Nanobody substitutions against the cyanophage baseplate Pam3 plug gp18 domain-containing protein

The target was the cyanophage baseplate Pam3 plug gp18 domain-containing protein from Thorsellia anophelis DSM 18579, or possibly one domain of it.

Target sequence: MLKIPLDRDAYFQQSFELSPDYRIQITFRFNSIATDWMIDVFDYHLQRYVAQGVALVVGVPLLWRHPIDYFFLLNDLSGLDIDPFSVNDLANRFEFYVLMKNELKA

Starting nanobody, numbered sequentially along the chain: QVQLQESGGGLVQAGGSLRLSCAASGTISFIYSMGWYRQAPGKERELVASINMVGTTNYADSVKGRFTISRDNAKNTVYLQMNSLKPEDTAVYYCAVGLSFTSLRGGSADYWGQGTQVTVSS

The predicted pose of the binder on its target:
């Protein structure tokens, strides 16, 4: 699994390789109306968004049911398991991970 | 459905150690959290320790520094290393599993083990 860096801005992007020649870009954006964080995921290998407007929630394998080989987890370092609800709490309280689905098989 | 198989309980003298194990099996593909509860006679069941998929742990204050929880995601197995045991640690210890939307910190779990007795004599 890879830990994805989180910035302190209300809007930022992270691009990286999951494996050699397999690049994705994640856009993180704060929705001030709903007071939640959202992500959009662009897959350069598939040349499309595999998801847009996905809410960042704790304890859920994000994109698990999508037809892709990876998924995401949001980990609340405080242990309270409260979803991020402000601009300041994402980078201050959370870690964000991408995992390959085959990492869960025995 | 998920089956939980606990092992490692028993009788030990104060200051001793035990290691509990719990293997989860069945038809699920995702286990968010695993952990241990305990219940002593006449007391409410309490969370002892929990660990999530990425290795974040929580401990009851009474066991911090003495107990260590660990997890093998490939085997869906959780362990509890219990050191410096005290008579007040005597209880039935229950393995607990939380799936995608369940947190063990809230006193609930999706699946429970049958329990294993830990007895610490003075």
């Amino acid at each position: 699994m890879l830990k994805i860096p989180l910035d302190r801005d209300a809007y930022f992007q992270q691009s990286f390789e999951l494996s050699p020649d397999y690049r994705i870009q994640i856009t993180f954006r704060f929705n001030s109306i709903a007071t939640d964080w959202m992500i959009d995921v662009f897959d350069y290998h598939l040349q499309r968004y595999v998801a847009q407007g996905v809410a960042l929630v704790v304890g859920v394998p994000l994109l698990w049911r999508h037809p892709i080989d990876y998924f995401f987890l949001l980990n609340d370092l405080s242990g309270l398991d409260i979803d991020p609800f402000s601009v300041n709490d994402l980078a201050n309280r959370f870690e964000f991970y991408v995992l390959m689905k085959n990492e869960l098989k025995a | 459905q998920v089956q939980l198989q606990e092992s490692g309980g028993g009788l030990v003298q104060a200051g001793g150690s035990l290691r509990l194990s719990c293997a989860a099996s069945g038809t699920i593909s995702f286990i968010y959290s695993m952990g241990w509860y305990r219940q002593a006679p006449g007391k409410e069941r309490e969370l002892v320790a929990s660990i999530n998929m990425v290795g974040t742990t929580n401990y009851a204050d009474s066991v911090k520094g003495r107990f260590t929880i660990s997890r093998d995601n490939a085997k869906n197995t959780v362990y509890l290393q219990m050191n410096s045991l005290k008579p007040e640690d005597t209880a039935v210890y229950y393995c607990a599993v939380g799936l995608s939307f369940t947190s063990l910190r809230g006193g609930s779990a999706d699946y429970w083990g049958q329990g294993t007795q830990v007895t610490v004599s003075s």

No binding was measured, and all structures and outcomes described here were computed predictions.

The first variant changed the nanobody's F to W at position 101, in CDR3. The starting design, which served as the baseline, could not be placed reliably on the target, so F101 had no known partners. The variant was predicted to perform on par with the baseline. Its placement was also uncertain, suggesting that a larger aromatic ring offered nothing here.

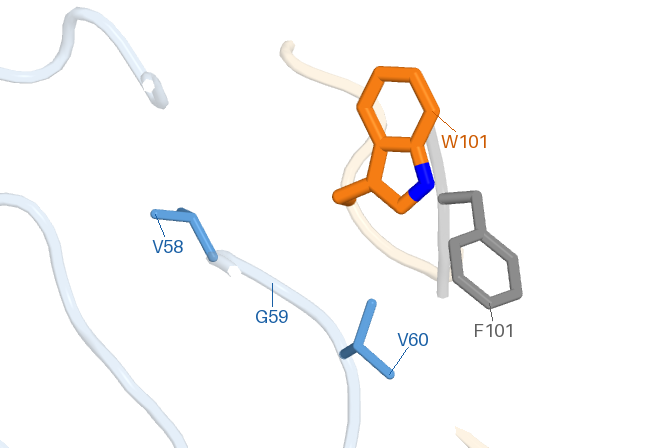
F to W at position 101 near target V58, G59 and V60, with the old side chain in gray, the new one in orange and target residues in blue. Here and below, any dashes link polar atoms that lie close in one sampled model; the text goes by what most predictions agree on, which may be fewer bonds.

The next variant combined N to Q at position 52, in CDR2, with R to T at position 105, in CDR3. Neither original residue had established contacts. With both substitutions, binding was expected to decrease relative to the baseline. No dependable complex emerged, and the effect of lengthening the amide could not be separated from that of removing the charge.

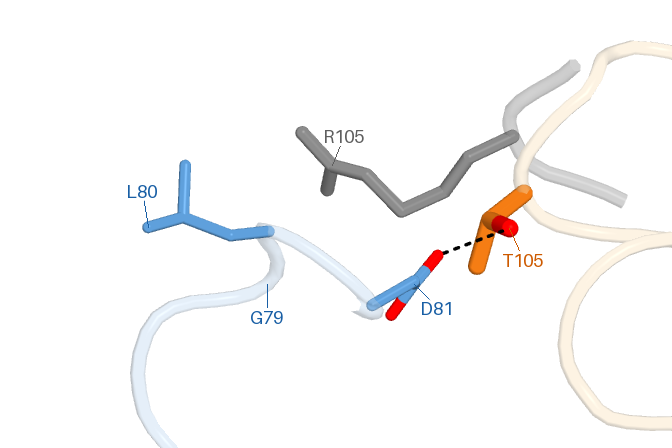
R to T at position 105, with target G79, L80 and D81.

Y to I at position 32, in CDR1, was paired with R to F at position 105, again at sites with no known partners. One would expect this variant to bind more weakly than the baseline. Both substitutions removed hydrogen-bonding groups, but with the binding mode unresolved, neither could be singled out.

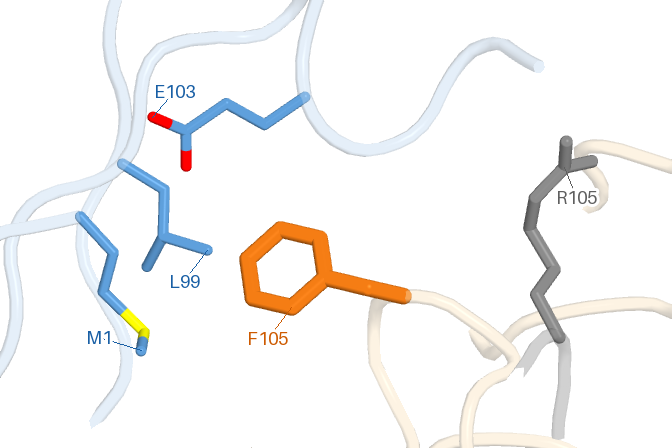
R to F at position 105, with target M1, L99 and E103 and the old binder laid onto the new pose.

Two CDR2 residues without assigned contacts were changed together, V to F at position 54 and T to S at position 56. Predicted performance against the target was worse than the baseline's. One side chain gained a ring and the other lost a methyl group, but no trustworthy structure showed which mattered.

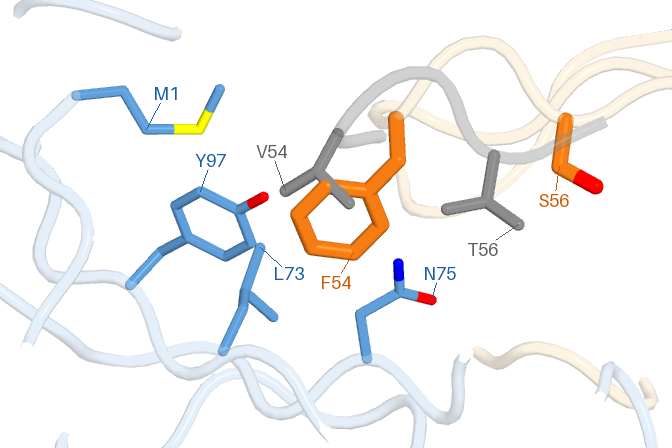
V to F at position 54 and T to S at position 56, with target M1, L73, N75 and Y97.

In CDR1, S to R at position 29 replaced a small polar residue whose partners were unknown. Binding was expected to stay level with the baseline. The long, positively charged side chain did not settle the nanobody onto a site, and S29 was kept.

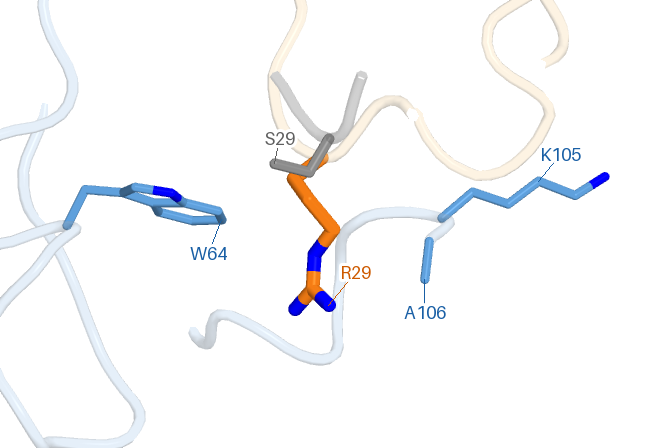
S to R at position 29, with target W64, K105 and A106.

Y to H at position 32 was then combined with V to F at position 54, both still without defined contacts. One would expect this variant to bind about as tightly as the baseline, which remained unchanged. Its position on the target was unclear. Since F54 had now appeared in both a weaker and a neutral pair, the accompanying substitution probably mattered.

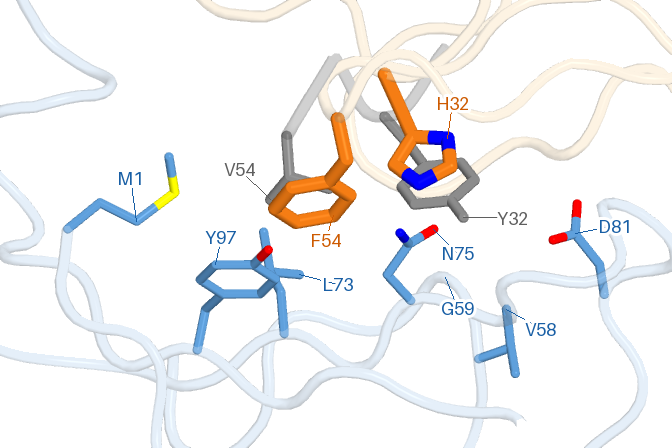
V to F at position 54 and Y to H at position 32, with target M1, V58, G59, L73, N75, D81 and Y97.

S to M at position 100 altered a CDR3 residue with no established partner. In the prediction, the variant performed about as well as the baseline. M100 rested against the target's P61, a reasonable match for a flexible nonpolar side chain, but the contact apparently added too little, and the substitution was not kept.

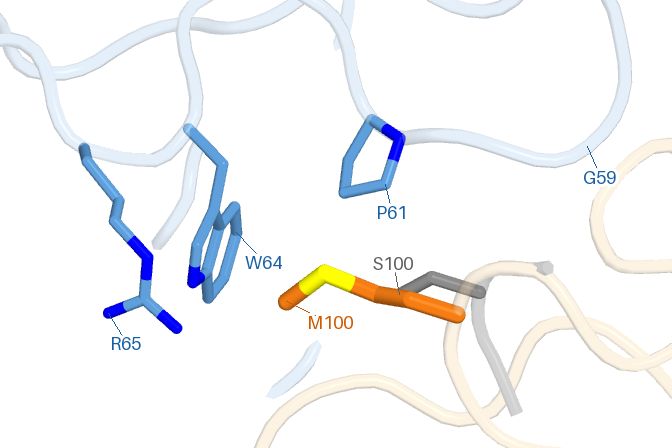
S to M at position 100, with target G59, P61, W64 and R65.

T to V at position 56 was tried alone, at a CDR2 site whose contacts were undetermined. With this substitution, binding was expected to fall below the baseline. V has nearly the shape of T but lacks its hydroxyl, so a polar group may have been useful here, although no reliable complex confirmed it.

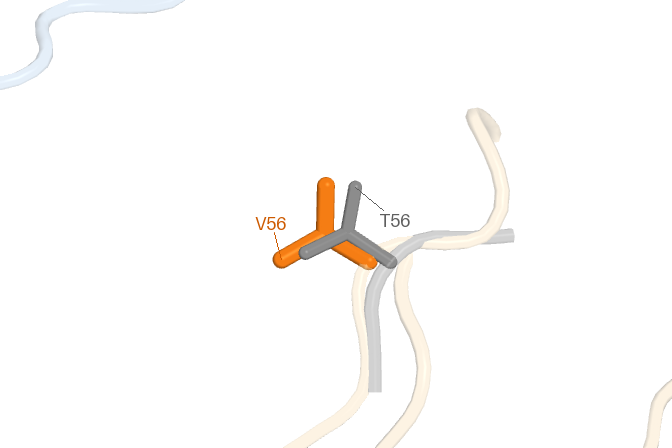
T to V at position 56, with the old binder laid onto the new pose and no target residue close enough to draw.

S to M at position 29 returned to the CDR1 serine, which still had no assigned partner. One would expect binding about as tight as the baseline's. M29 only grazed the target's W64 and L104, probably too lightly for its hydrophobic surface to help, so S29 stayed.

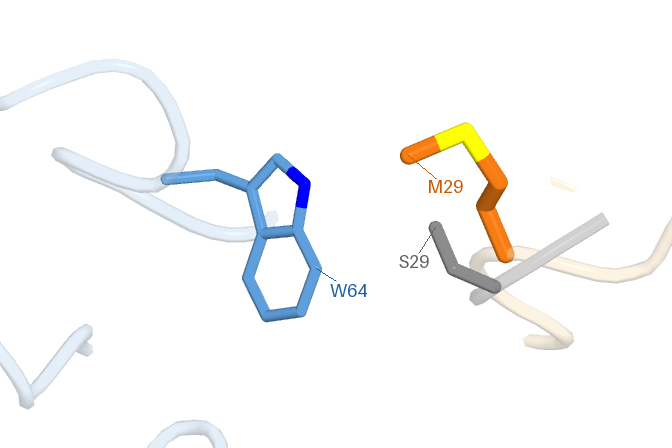
S to M at position 29, with target W64.

F to A at position 30 removed a CDR1 ring whose contacts were not yet defined. The variant was predicted to perform worse than the baseline. It could not be placed with confidence, but the loss suggested that the ring supported either the interface or the shape of its own loop.

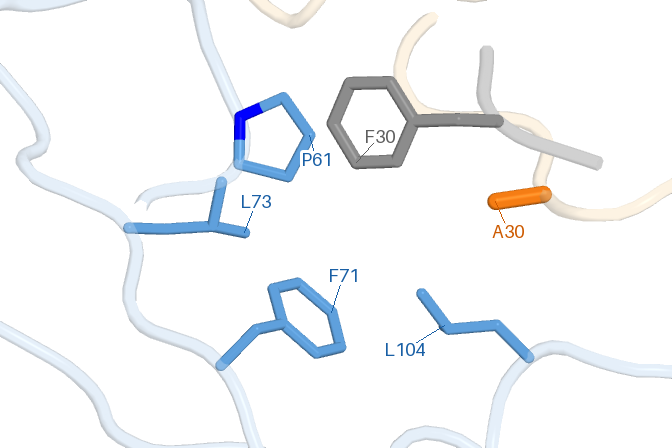
F to A at position 30, with target P61, F71, L73 and L104.

F to N at position 101 exchanged the CDR3 aromatic, which had no known contacts, for a small amide. Binding was expected to increase, and this variant became the baseline. The nanobody now had a credible placement, with N101 lying against the target's V60 and forming a backbone-to-backbone hydrogen bond with its G59. As that bond did not involve the amide, the likely advantage was a smaller side chain that let the two loops approach.

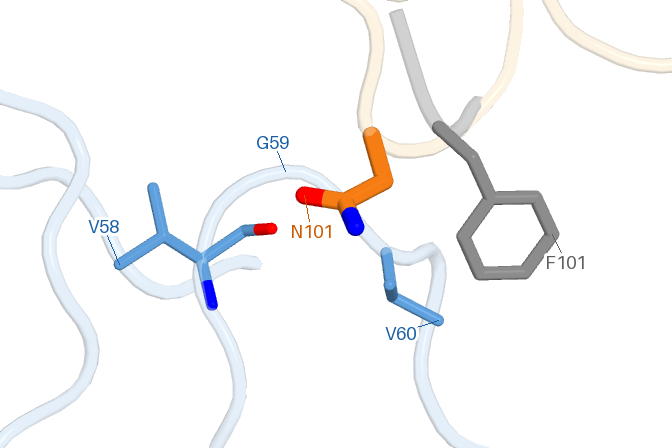
F to N at position 101, with target V58, G59 and V60.

On this baseline, S to K at position 103 replaced a CDR3 serine that hydrogen bonded to the target's D81. One would expect the variant to bind just as tightly as the baseline, and it was not adopted. Despite its complementary charge, K103 found no lasting partner. The nanobody's N101 traded its backbone bond to target G59 for packing against that residue, and its R105 no longer lay against target G79. None of the lost contacts appeared essential.

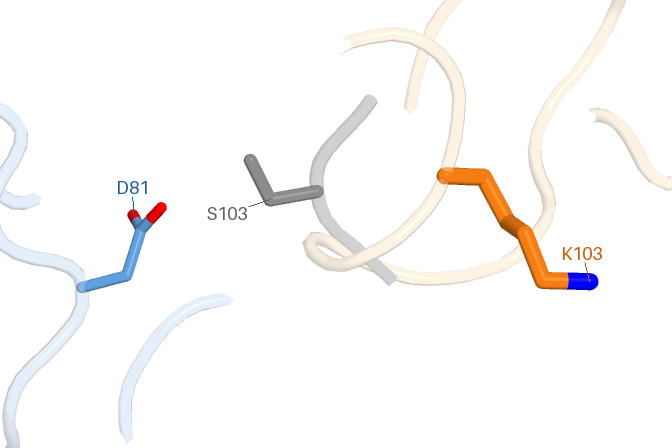
S to K at position 103, with target D81.

V to D at position 54 changed a CDR2 residue nestled against the target's M1, N75 and Y97. Predicted performance was far worse than the baseline's, and the defined binding mode disappeared. A carboxylate is costly to remove from water, and this largely nonpolar site probably offered little in return.

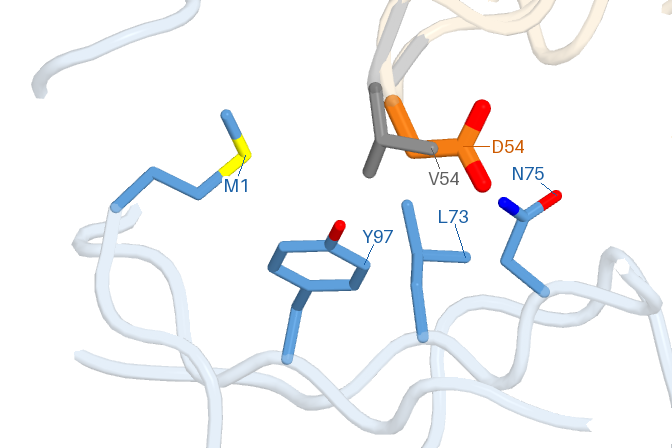
V to D at position 54, with target M1, L73, N75 and Y97 and the variant laid onto the earlier pose.

R to A at position 105 shortened a CDR3 side chain that lay against the target's G79 and hydrogen bonded to its backbone. Binding was expected to remain level, so the baseline stood. A105 only brushed G79, while the nanobody's Y32 gained packing and a hydrogen bond with target D81. Either the arginine contributed little or the new contacts made up for it.

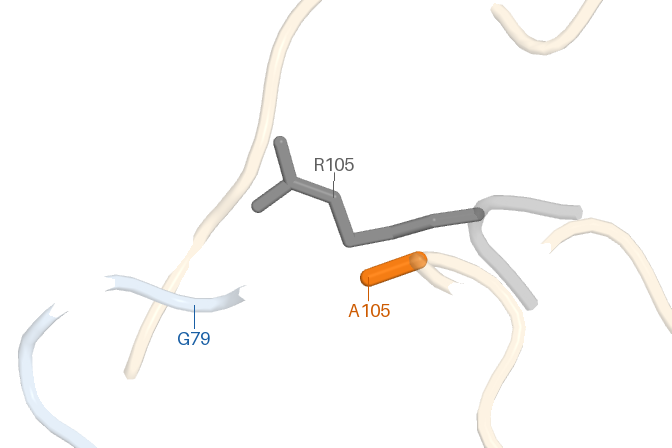
R to A at position 105, with target G79.

The next variant combined S to D at position 29 with R to K at position 105. S29 had only skimmed the target's W64, while R105 had its packing and hydrogen bond to the backbone at target G79. One would expect tighter binding than the baseline, and both substitutions were carried forward. D29 sat against W64, hydrogen bonded to it and formed a salt bridge with target R65, whereas K105 kept only faint contact with G79. The contacts pointed toward the aspartate, but neither substitution was tested alone.

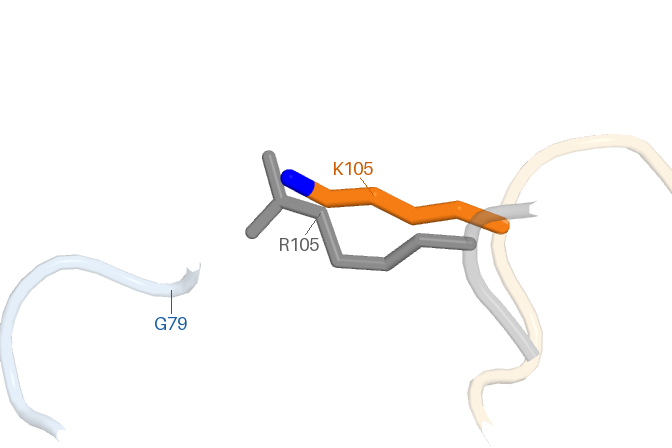
R to K at position 105, with target G79.

D to F at position 29 replaced that CDR1 aspartate, with its bonds to the target's W64 and R65. The variant was predicted to perform far worse than the baseline and had no dependable placement. A phenyl ring could supply neither the hydrogen bond nor the charge pair, and may also have been too bulky. With R and M having earlier done no better than S, the site appeared to favor a short acidic residue.

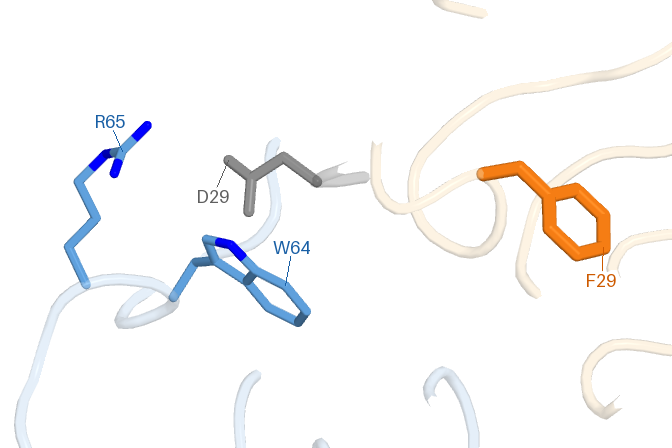
D to F at position 29, with target W64 and R65 and the variant laid onto the earlier pose.

F to L at position 30 was combined with V to R at position 54. F30 had rested on the target's P61 and F71, and V54 on its M1, N75 and Y97. Binding was expected to drop far below the baseline, and the complex became uncertain. Losing the ring or pushing a long charged side chain into a nonpolar site could each have been responsible, consistent with the earlier results for A30 and D54.

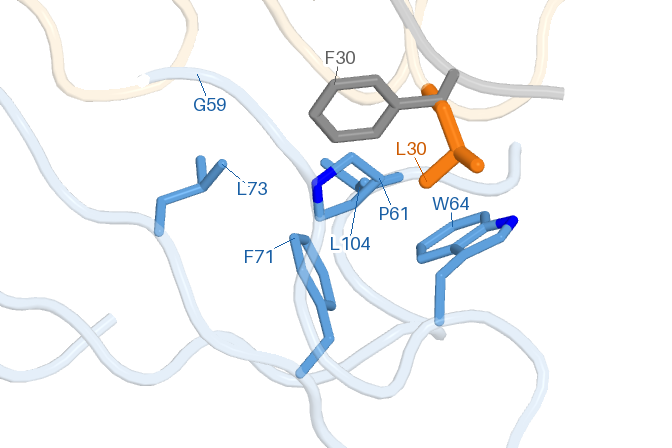
F to L at position 30, with target G59, P61, W64, F71, L73 and L104 and the variant laid onto the earlier pose.

M to I at position 53 changed a CDR2 residue that reached across the target's F71, L73, L99 and L104. One would expect this variant to bind more tightly, and it became the baseline. Of those four, I53 touched only L104, but the interface adjusted elsewhere. The nanobody's F30 also reached L104, its K105 formed a salt bridge with target D81, and its N101 exchanged the backbone bond to target G59 for packing. The shorter, branched side chain may have let the neighboring loops seat better.

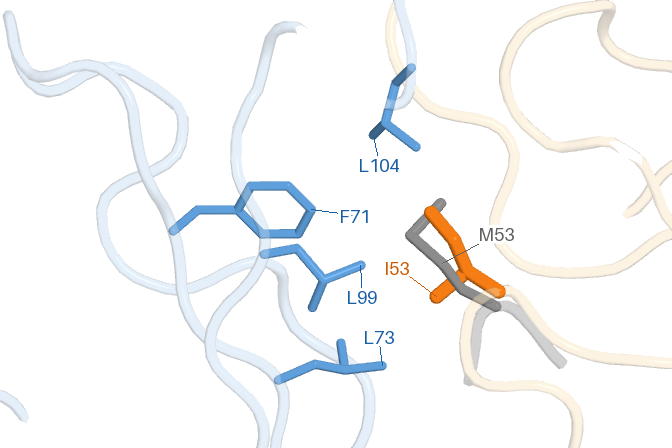
M to I at position 53, with target F71, L73, L99 and L104.

N to I at position 101 replaced the CDR3 amide, which now simply leaned on the target's G59. The variant was predicted to outperform the baseline and was kept. I101 fitted against the target's V58, G59 and D81. It probably supplied more nonpolar contact than N while avoiding the bulk of F or W.

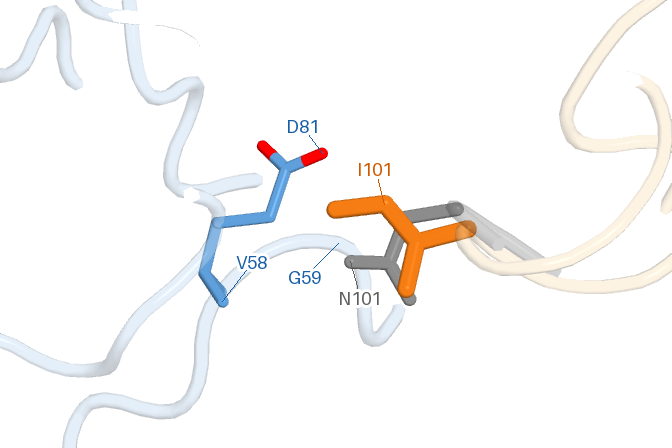
N to I at position 101, with target V58, G59 and D81.

This last variant was the best overall, with a confidently modelled interface and predicted binding far better than that of the start. It carried S to D at position 29, M to I at position 53, F to I at position 101 and R to K at position 105.

Final sequence: QVQLQESGGGLVQAGGSLRLSCAASGTIDFIYSMGWYRQAPGKERELVASINIVGTTNYADSVKGRFTISRDNAKNTVYLQMNSLKPEDTAVYYCAVGLSITSLKGGSADYWGQGTQVTVSS

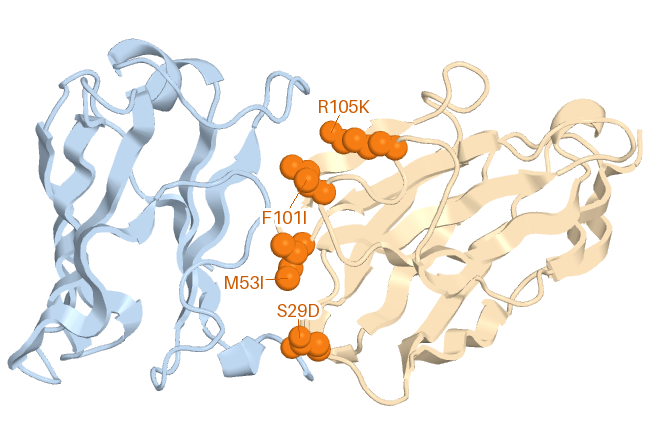
The final complex, with the target in pale blue, the nanobody in pale orange and side chains that differ from the start as orange spheres.

The predictions favored a nonpolar center made of aromatic residues in CDR1 and compact, branched ones in CDR2 and CDR3. The nanobody's F30 covered target P61, W64 and F71, and its Y32 lay on target G59 and L73. Its I53 met target L104, its V54 fitted against target M1, L73, N75 and Y97, and its I101 lay along target V58, G59 and D81.

Around that center, the predictions favored matched polar groups. An acidic residue at nanobody position 29 engaged target W64 and R65, while N52 and T56 both hydrogen bonded to target N75. The nanobody's K105 paired with target D81, although the neutral alanine result left the need for that charge uncertain. The framework also took part, with N73 against target L104 and A74 in a backbone hydrogen bond with target E103, but neither position was varied.

On the nanobody, the predictions argued against an aromatic at position 101, replacing D29 with a bulky hydrophobic residue, trimming away the ring at 30, placing a charge at 54 and removing the hydroxyl at 56. Longer side chains at positions 100 and 103 brought no predicted gain.